# Shaping a nanobody against a Tse2 toxin domain

A surface that mixes greasy side chains with charged ones poses a double problem: a binder must cover the first without burying the second unpaired. Here that surface is formed by helices and strands of a Tse2 ADP-ribosyltransferase toxin domain-containing protein from Microbulbifer, and the binder is a nanobody. All structures and outcomes below are computed predictions, not measurements.

Target sequence: MSGNELYITYEELLKLEGFSSSSTGMIQAQGIDTMYLDDIQVIIANAKGVQALDREAINKLPLTGWVCRFPASMHPPHGLKLVRTDDHHFTIAPTRNMSLRKFETLVKELTVSAITIFKKQGRAV

Starting nanobody: QVQLQESGGGLVQPGGSLRLSCAASGSISDVARSGWYRQTPGNQRELVATISIFDIKKYADSLKGRFTISRENAENTVYLQMNSLKPEDTAIYYCKYEVALQEDDNENYWGQGTQVTVSS

In silico complex, binder last:
Amino acid sequence: MSGNELYITYEELLKLEGFSSSSTGMIQAQGIDTMYLDDIQVIIANAKGVQALDREAINKLPLTGWVCRFPASMHPPHGLKLVRTDDHHFTIAPTRNMSLRKFETLVKELTVSAITIFKKQGRAV
Amino acid sequence: QVQLQESGGGLVQPGGSLRLSCAASGSISDVARSGWYRQTPGNQRELVATISIFDIKKYADSLKGRFTISRENAENTVYLQMNSLKPEDTAIYYCKYEVALQEDDNENYWGQGTQVTVSS
Repeated sequence: MSGNELYITYEELLKLEGFSSSSTGMIQAQGIDTMYLDDIQVIIANAKGVQALDREAINKLPLTGWVCRFPASMHPPHGLKLVRTDDHHFTIAPTRNMSLRKFETLVKELTVSAITIFKKQGRAV
Repeated sequence: QVQLQESGGGLVQPGGSLRLSCAASGSISDVARSGWYRQTPGNQRELVATISIFDIKKYADSLKGRFTISRENAENTVYLQMNSLKPEDTAIYYCKYEVALQEDDNENYWGQGTQVTVSS
């Protein structure tokens, strides 16, 4: 399980990028819960976050698009955890409530460890 | 076959600036990541900066914000703006393109390098 390569789609990264632009409390945060403390948007540590897939799940995904592949030895940085959501799906989630900007920074730090970035071919109908 | 051509190198005084350019000849599509590396004689190539298709940028820690990577997709060109240059930045600078293949492998292309010399 923890020895599997993981895959994060560009669409998942776009959600994070747009969300962190600070004007975007209006971005639909599918799978991410936030609240405000004063003027600071805070992500809730409830095992939700950025979705990651194993090889079987990414191979079956019907979308065409860019994908980051991570080595099986990948460690999330301190402040993030890898949560298994089912046999082939995972979530990269905060270990505690934190500012959304900090969460974005940690995920960006993780994404620079991608061993490849490739374009997945979706299925034709 | 793709060829990469670096330009913008040369001799500059300490504290000066240079802008390196790397243009791809031929048809290149689906550049997943591109970047700059540098090398001095007797040493391994070291990372300077990369930029991914997602605009995620990475810099070597030693640069401390002195260099900025950018790209121009319409011209298949990646740039390195180098400010506050120091003698230790003297090296041959190489650009690299990681081009996505089908499936989940990339093909790497390297330029022939451009010399940057920082000396009074």

Numbering runs sequentially along each chain and follows no antibody scheme. Substitutions are always in the nanobody, and each candidate is made from, and compared with, the best design so far, called the working design.

## CDR2 and the target's helices

The first candidate is S52N+I56G. In CDR2, S52 only grazes target I117, and I56 grazes target T111 and V112. The pair is predicted to be strongly advantageous and becomes the working design. N52 hydrogen-bonds to target T111 and packs on I117, while nanobody F54 and D55 gain contact with target T111 and K108, respectively. The amide probably anchors the loop and glycine may let it settle, though their contributions cannot be separated.

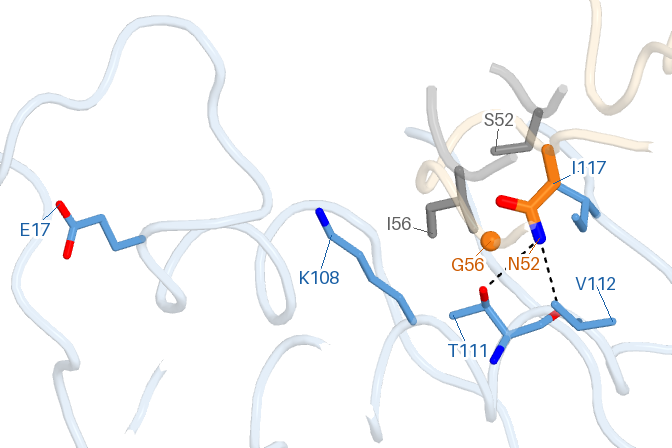
S52N+I56G near target K108, T111, V112 and I117, with old side chains gray, new ones orange and target residues blue. Dashes in these pictures mark polar contacts in a single prediction; the text goes by what most predictions agree on, which may be fewer bonds.

In F54H+G56W, the phenylalanine being replaced nestles among target Y10, L13, W66, C68, T111 and I117, and the glycine has little contact. This is predicted to be damaging. The pose shifts: H54 touches only target Y10 and L14, W56 takes over part of the patch, and N52 loses its bond to T111. Polar histidine is probably a poor fit for this greasy site, and tryptophan may displace the loop.

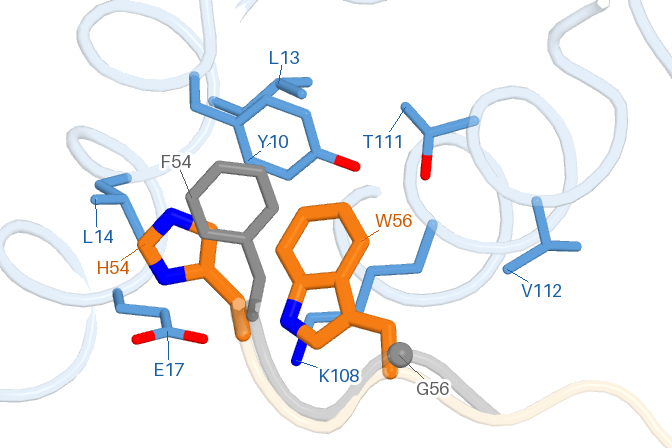
F54H+G56W near target Y10, L13, L14, K108 and T111, with the old binder laid onto the new pose.

N52R+E103D alters the asparagine bonded to target T111, along with a CDR3 glutamate that reaches target Y7, R55, R69 and F118. The prediction is severely damaging, and no reliable complex emerges. Arginine may be too long for position 52, or aspartate too short for 103.

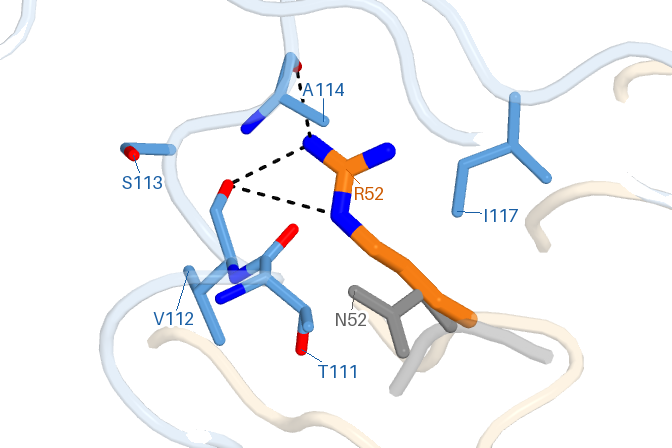
N52R near target T111, V112 and I117.

I53Y+F54W enlarges two neighbors, I53 on target W66 and F54 in its hydrophobic patch. It is predicted to be severely damaging. Y53 touches target Y10 and W66, while W54 hydrogen-bonds to target E17 and packs along the helices, giving up W66, C68 and I117. The indole apparently cannot sit where the phenyl ring does, so its new contacts may be poor compensation.

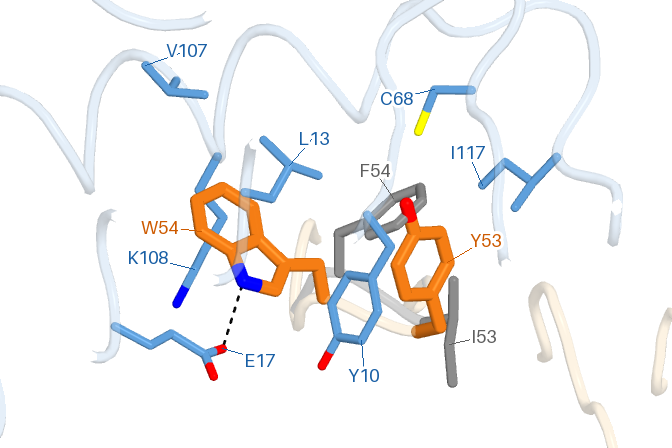
I53Y+F54W near target Y10, L13, E17, C68 and I117.

## CDR1 and the flanks of CDR2

Next comes R33K+D55Y. R33 hydrogen-bonds to the backbone of target A114, and D55 rests against target K108. The candidate is predicted to be tolerated, with no real change, and is not kept. K33 has no lasting contact and Y55 merely brushes K108, suggesting that neither original contact is essential here.

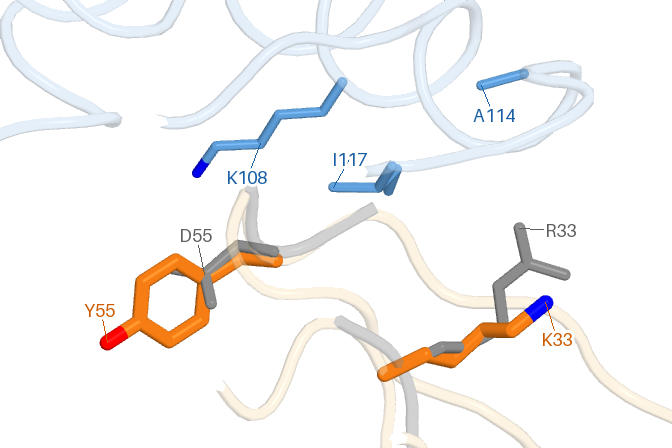
R33K+D55Y near target K108, A114 and I117.

D30I+Q102D replaces an aspartate that packs on target W66 and forms a salt bridge with K119, plus a glutamine that skims target F118. The result is predicted to be damaging. I30 keeps W66 but loses K119, nanobody A32 and I53 slip off W66, and D102 adds little. A hydrophobic group beside the target's lysine is one plausible cost.

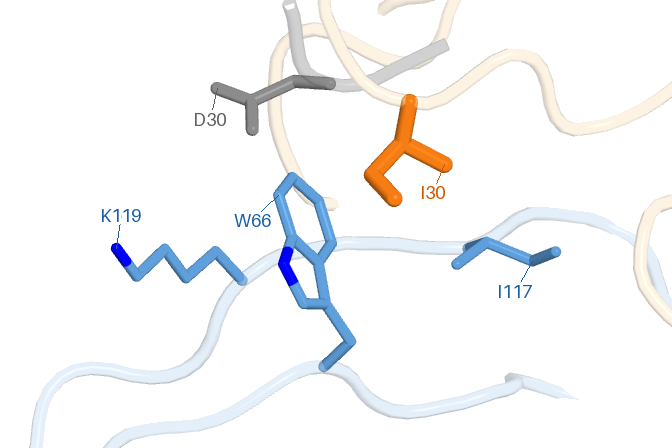
D30I near target W66, I117 and K119.

With D55S+K58N, the affected contacts are D55 on target K108 and K58 on target V112. These substitutions are predicted to be damaging. N58 still meets V112, but S55 hardly reaches K108. Shorter side chains may cover the helix less well; lost charge at 55 is an incomplete explanation, since the candidate with tyrosine there was tolerated.

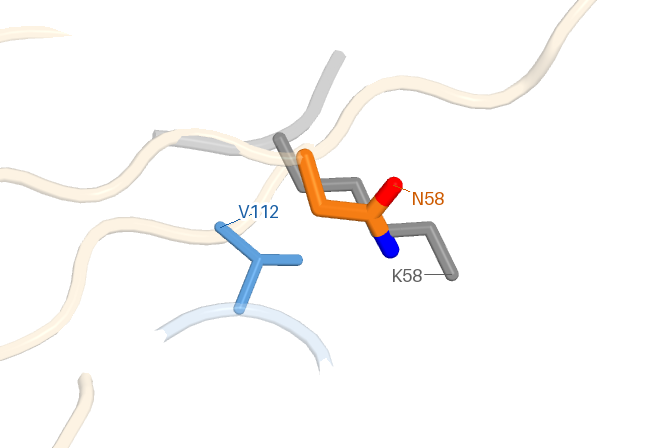
K58N beside target V112.

N52K+Q102F changes the hydrogen-bonding partner of target T111 and the glutamine near target F118. It is predicted to be severely damaging, leaving no trustworthy pose. The resemblance to the N52R candidate points toward crowding or an unpaired charge at 52, although F102 may contribute.

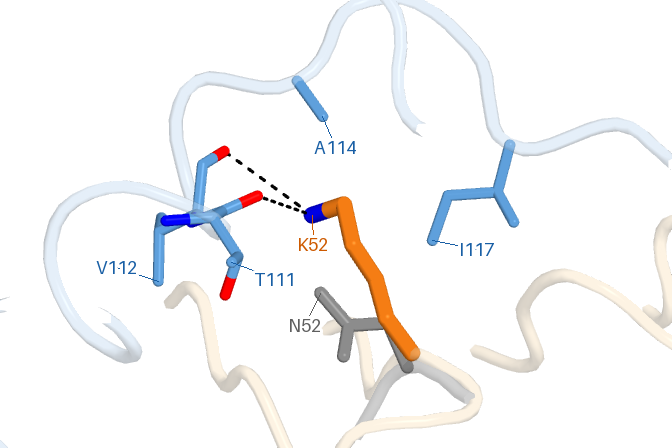
N52K near target T111, V112 and I117.

D30E+A32Y lengthens the acid paired with target K119 and enlarges an alanine lying on target W66 and I117. Both together are predicted to be tolerated, without gain, so the working design stays. E30 preserves the salt bridge and Y32 touches the same residues as alanine. This edge seems to have spare room that earns little when filled.

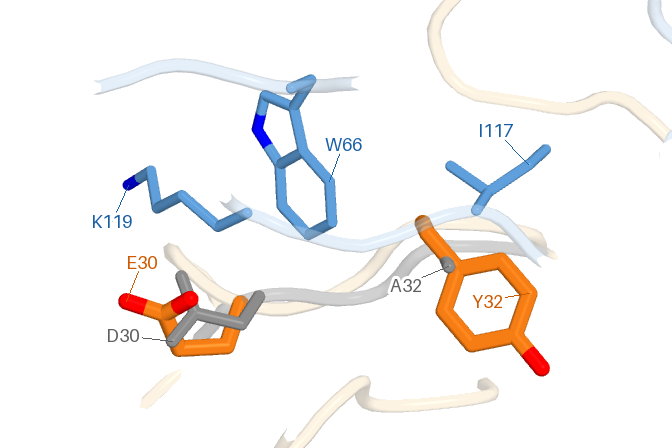
D30E+A32Y near target W66, I117 and K119.

## The target's strands and nearby charges

In CDR3, A100S+D104E modifies an alanine on target W66 and an aspartate paired with target R69. The combination is predicted to be advantageous and is carried forward. S100 keeps W66, adds target F118 and hydrogen-bonds to the backbone of K119. E104 reaches both target R55 and R69 and packs on F118, although nanobody E103 gives up R55. Nanobody N106 also regains a bond to the backbone of target I117, present in the starting design. A small hydroxyl and a longer acid plausibly suit the strand's exposed backbone and the nearby arginines.

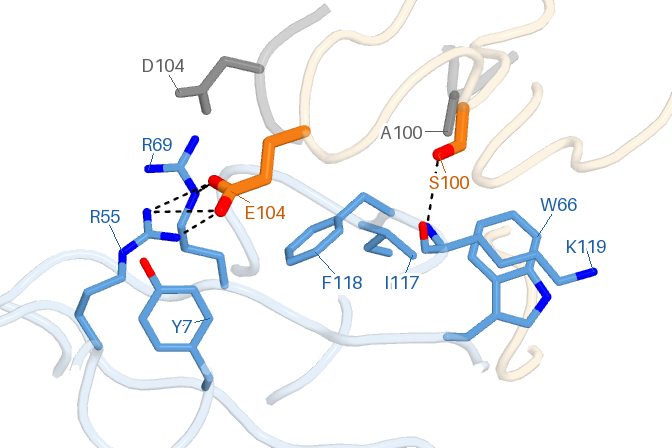
A100S+D104E near target R55, W66, R69, F118 and K119.

D30N+G56D neutralizes the partner of target K119 and adds an acid where glycine skims target K108, T111 and V112. Here the prediction is damaging. N30 retains only W66. D56 forms a salt bridge with K108 and hydrogen-bonds to T111, but nanobody N52 and F54 both lose T111. The new side chain may be displacing more valuable contacts.

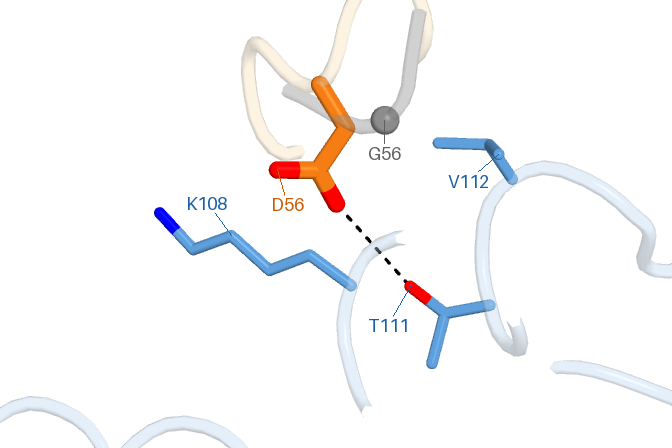
G56D near target K108, T111 and V112.

D30N+N106E again removes the charge facing target K119, and also replaces the asparagine bonded to the backbone of target I117. This pairing is predicted to be tolerated, about level with the working design, and is set aside. N30 now hydrogen-bonds to K119, E106 finds no stable partner, and nanobody D55 gains a salt bridge with target K108. A neutral polar group can apparently serve at 30, which casts suspicion on G56D in the preceding candidate.

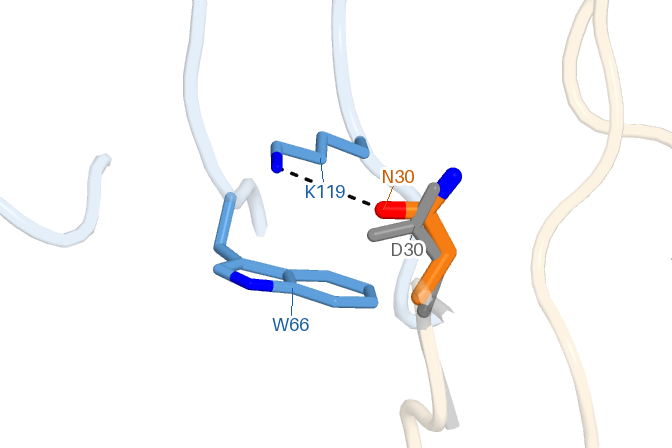
D30N near target W66 and K119.

## Around target W66 and K108

R33K+I53K replaces an arginine that now only brushes target V112, A114 and I115, and the isoleucine on target W66. It is predicted to be advantageous and becomes the working design. K33 makes no consistent contact, while K53 stays on W66. Nearby, nanobody F54 adds target V67, and D55 forms a salt bridge with target K108. Lysine's hydrocarbon stem can lie on an aromatic ring with its charge in water, which may help seat CDR2. The earlier, neutral R33K candidate hints that I53K matters more, without isolating it.

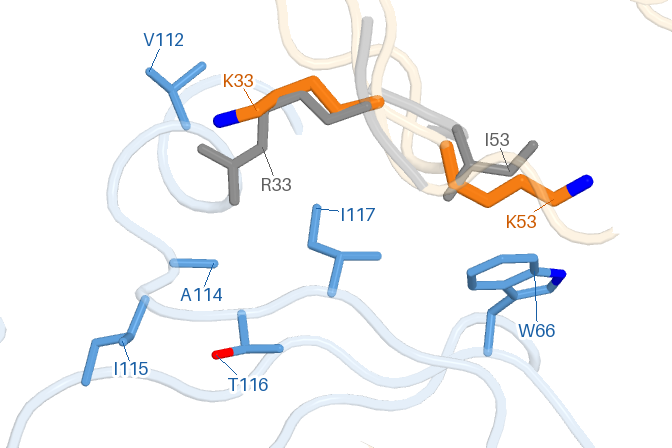
R33K+I53K near target W66, V112, A114, I115 and I117.

K53V+D55G shortens the lysine on target W66 and removes the acid paired with target K108. The change is predicted to be damaging. V53 still packs on W66, but G55 scarcely touches K108. Losing the salt bridge, the lysine's reach or both could account for this.

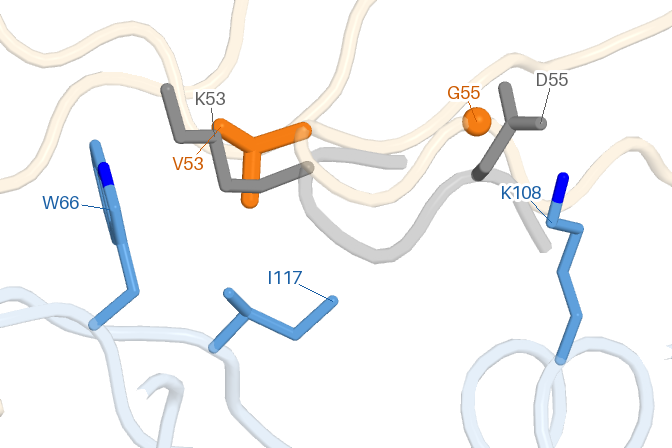
K53V+D55G near target W66, K108 and I117.

N52F+S100K replaces two small polar residues. N52 now bonds to both the side chain and backbone of target T111, and S100 to the backbone of target K119. The outcome is predicted to be severely damaging, with no dependable model of the complex. Either larger side chain could crowd a close hydrogen-bonding site.

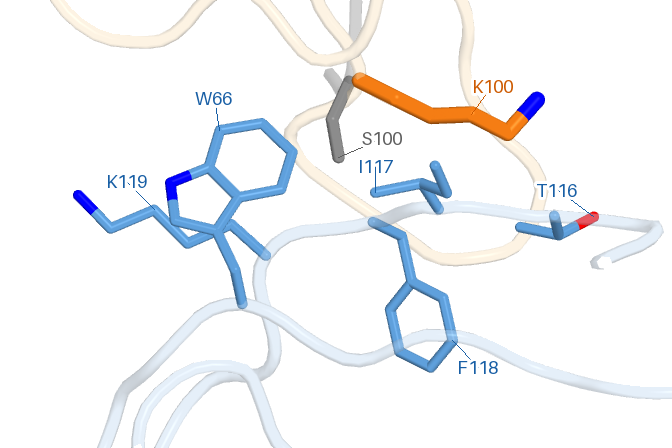
S100K near target W66, I117, F118 and K119.

## The assembled interface

The best design overall carries R33K+S52N+I53K+I56G+A100S+D104E. It is predicted to be strongly advantageous relative to the start, and its interface is modelled with confidence.

Final nanobody: QVQLQESGGGLVQPGGSLRLSCAASGSISDVAKSGWYRQTPGNQRELVATINKFDGKKYADSLKGRFTISRENAENTVYLQMNSLKPEDTAIYYCKYEVSLQEEDNENYWGQGTQVTVSS

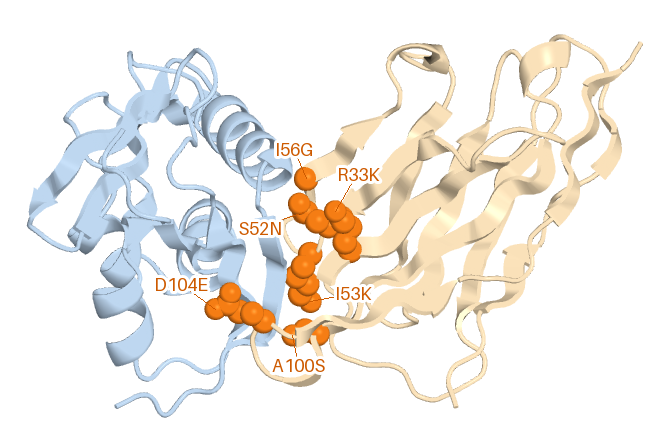
The whole final complex, with the target pale blue, the binder pale orange and side chains that differ from the start as orange spheres.

The predictions favor a hydrophobic center held in place by compact polar groups. Phenylalanine at nanobody position 54 fills the patch around target Y10, L13, W66, C68 and I117. Asparagine at 52 bonds to target T111, with glycine at 56 leaving room beside it. Alanine at 32, lysine at 53 and serine at 100 surround target W66, and the serine also bonds to the backbone of K119.

At the rim, the models favor an acid or amide at nanobody position 30 for target K119, aspartate at 55 for target K108, lysine at 58 over target V112, and glutamate at 104 for target R69. Nanobody positions 32, 33 and 106 appear more forgiving.

Because every substitution was tested in a pair, the cautions are inferences. The predictions disfavor long or bulky residues at 52, histidine or tryptophan at 54, a hydrophobic residue at 30, very small residues at 55, and side chains at 56 that gain contacts at the expense of N52 and F54.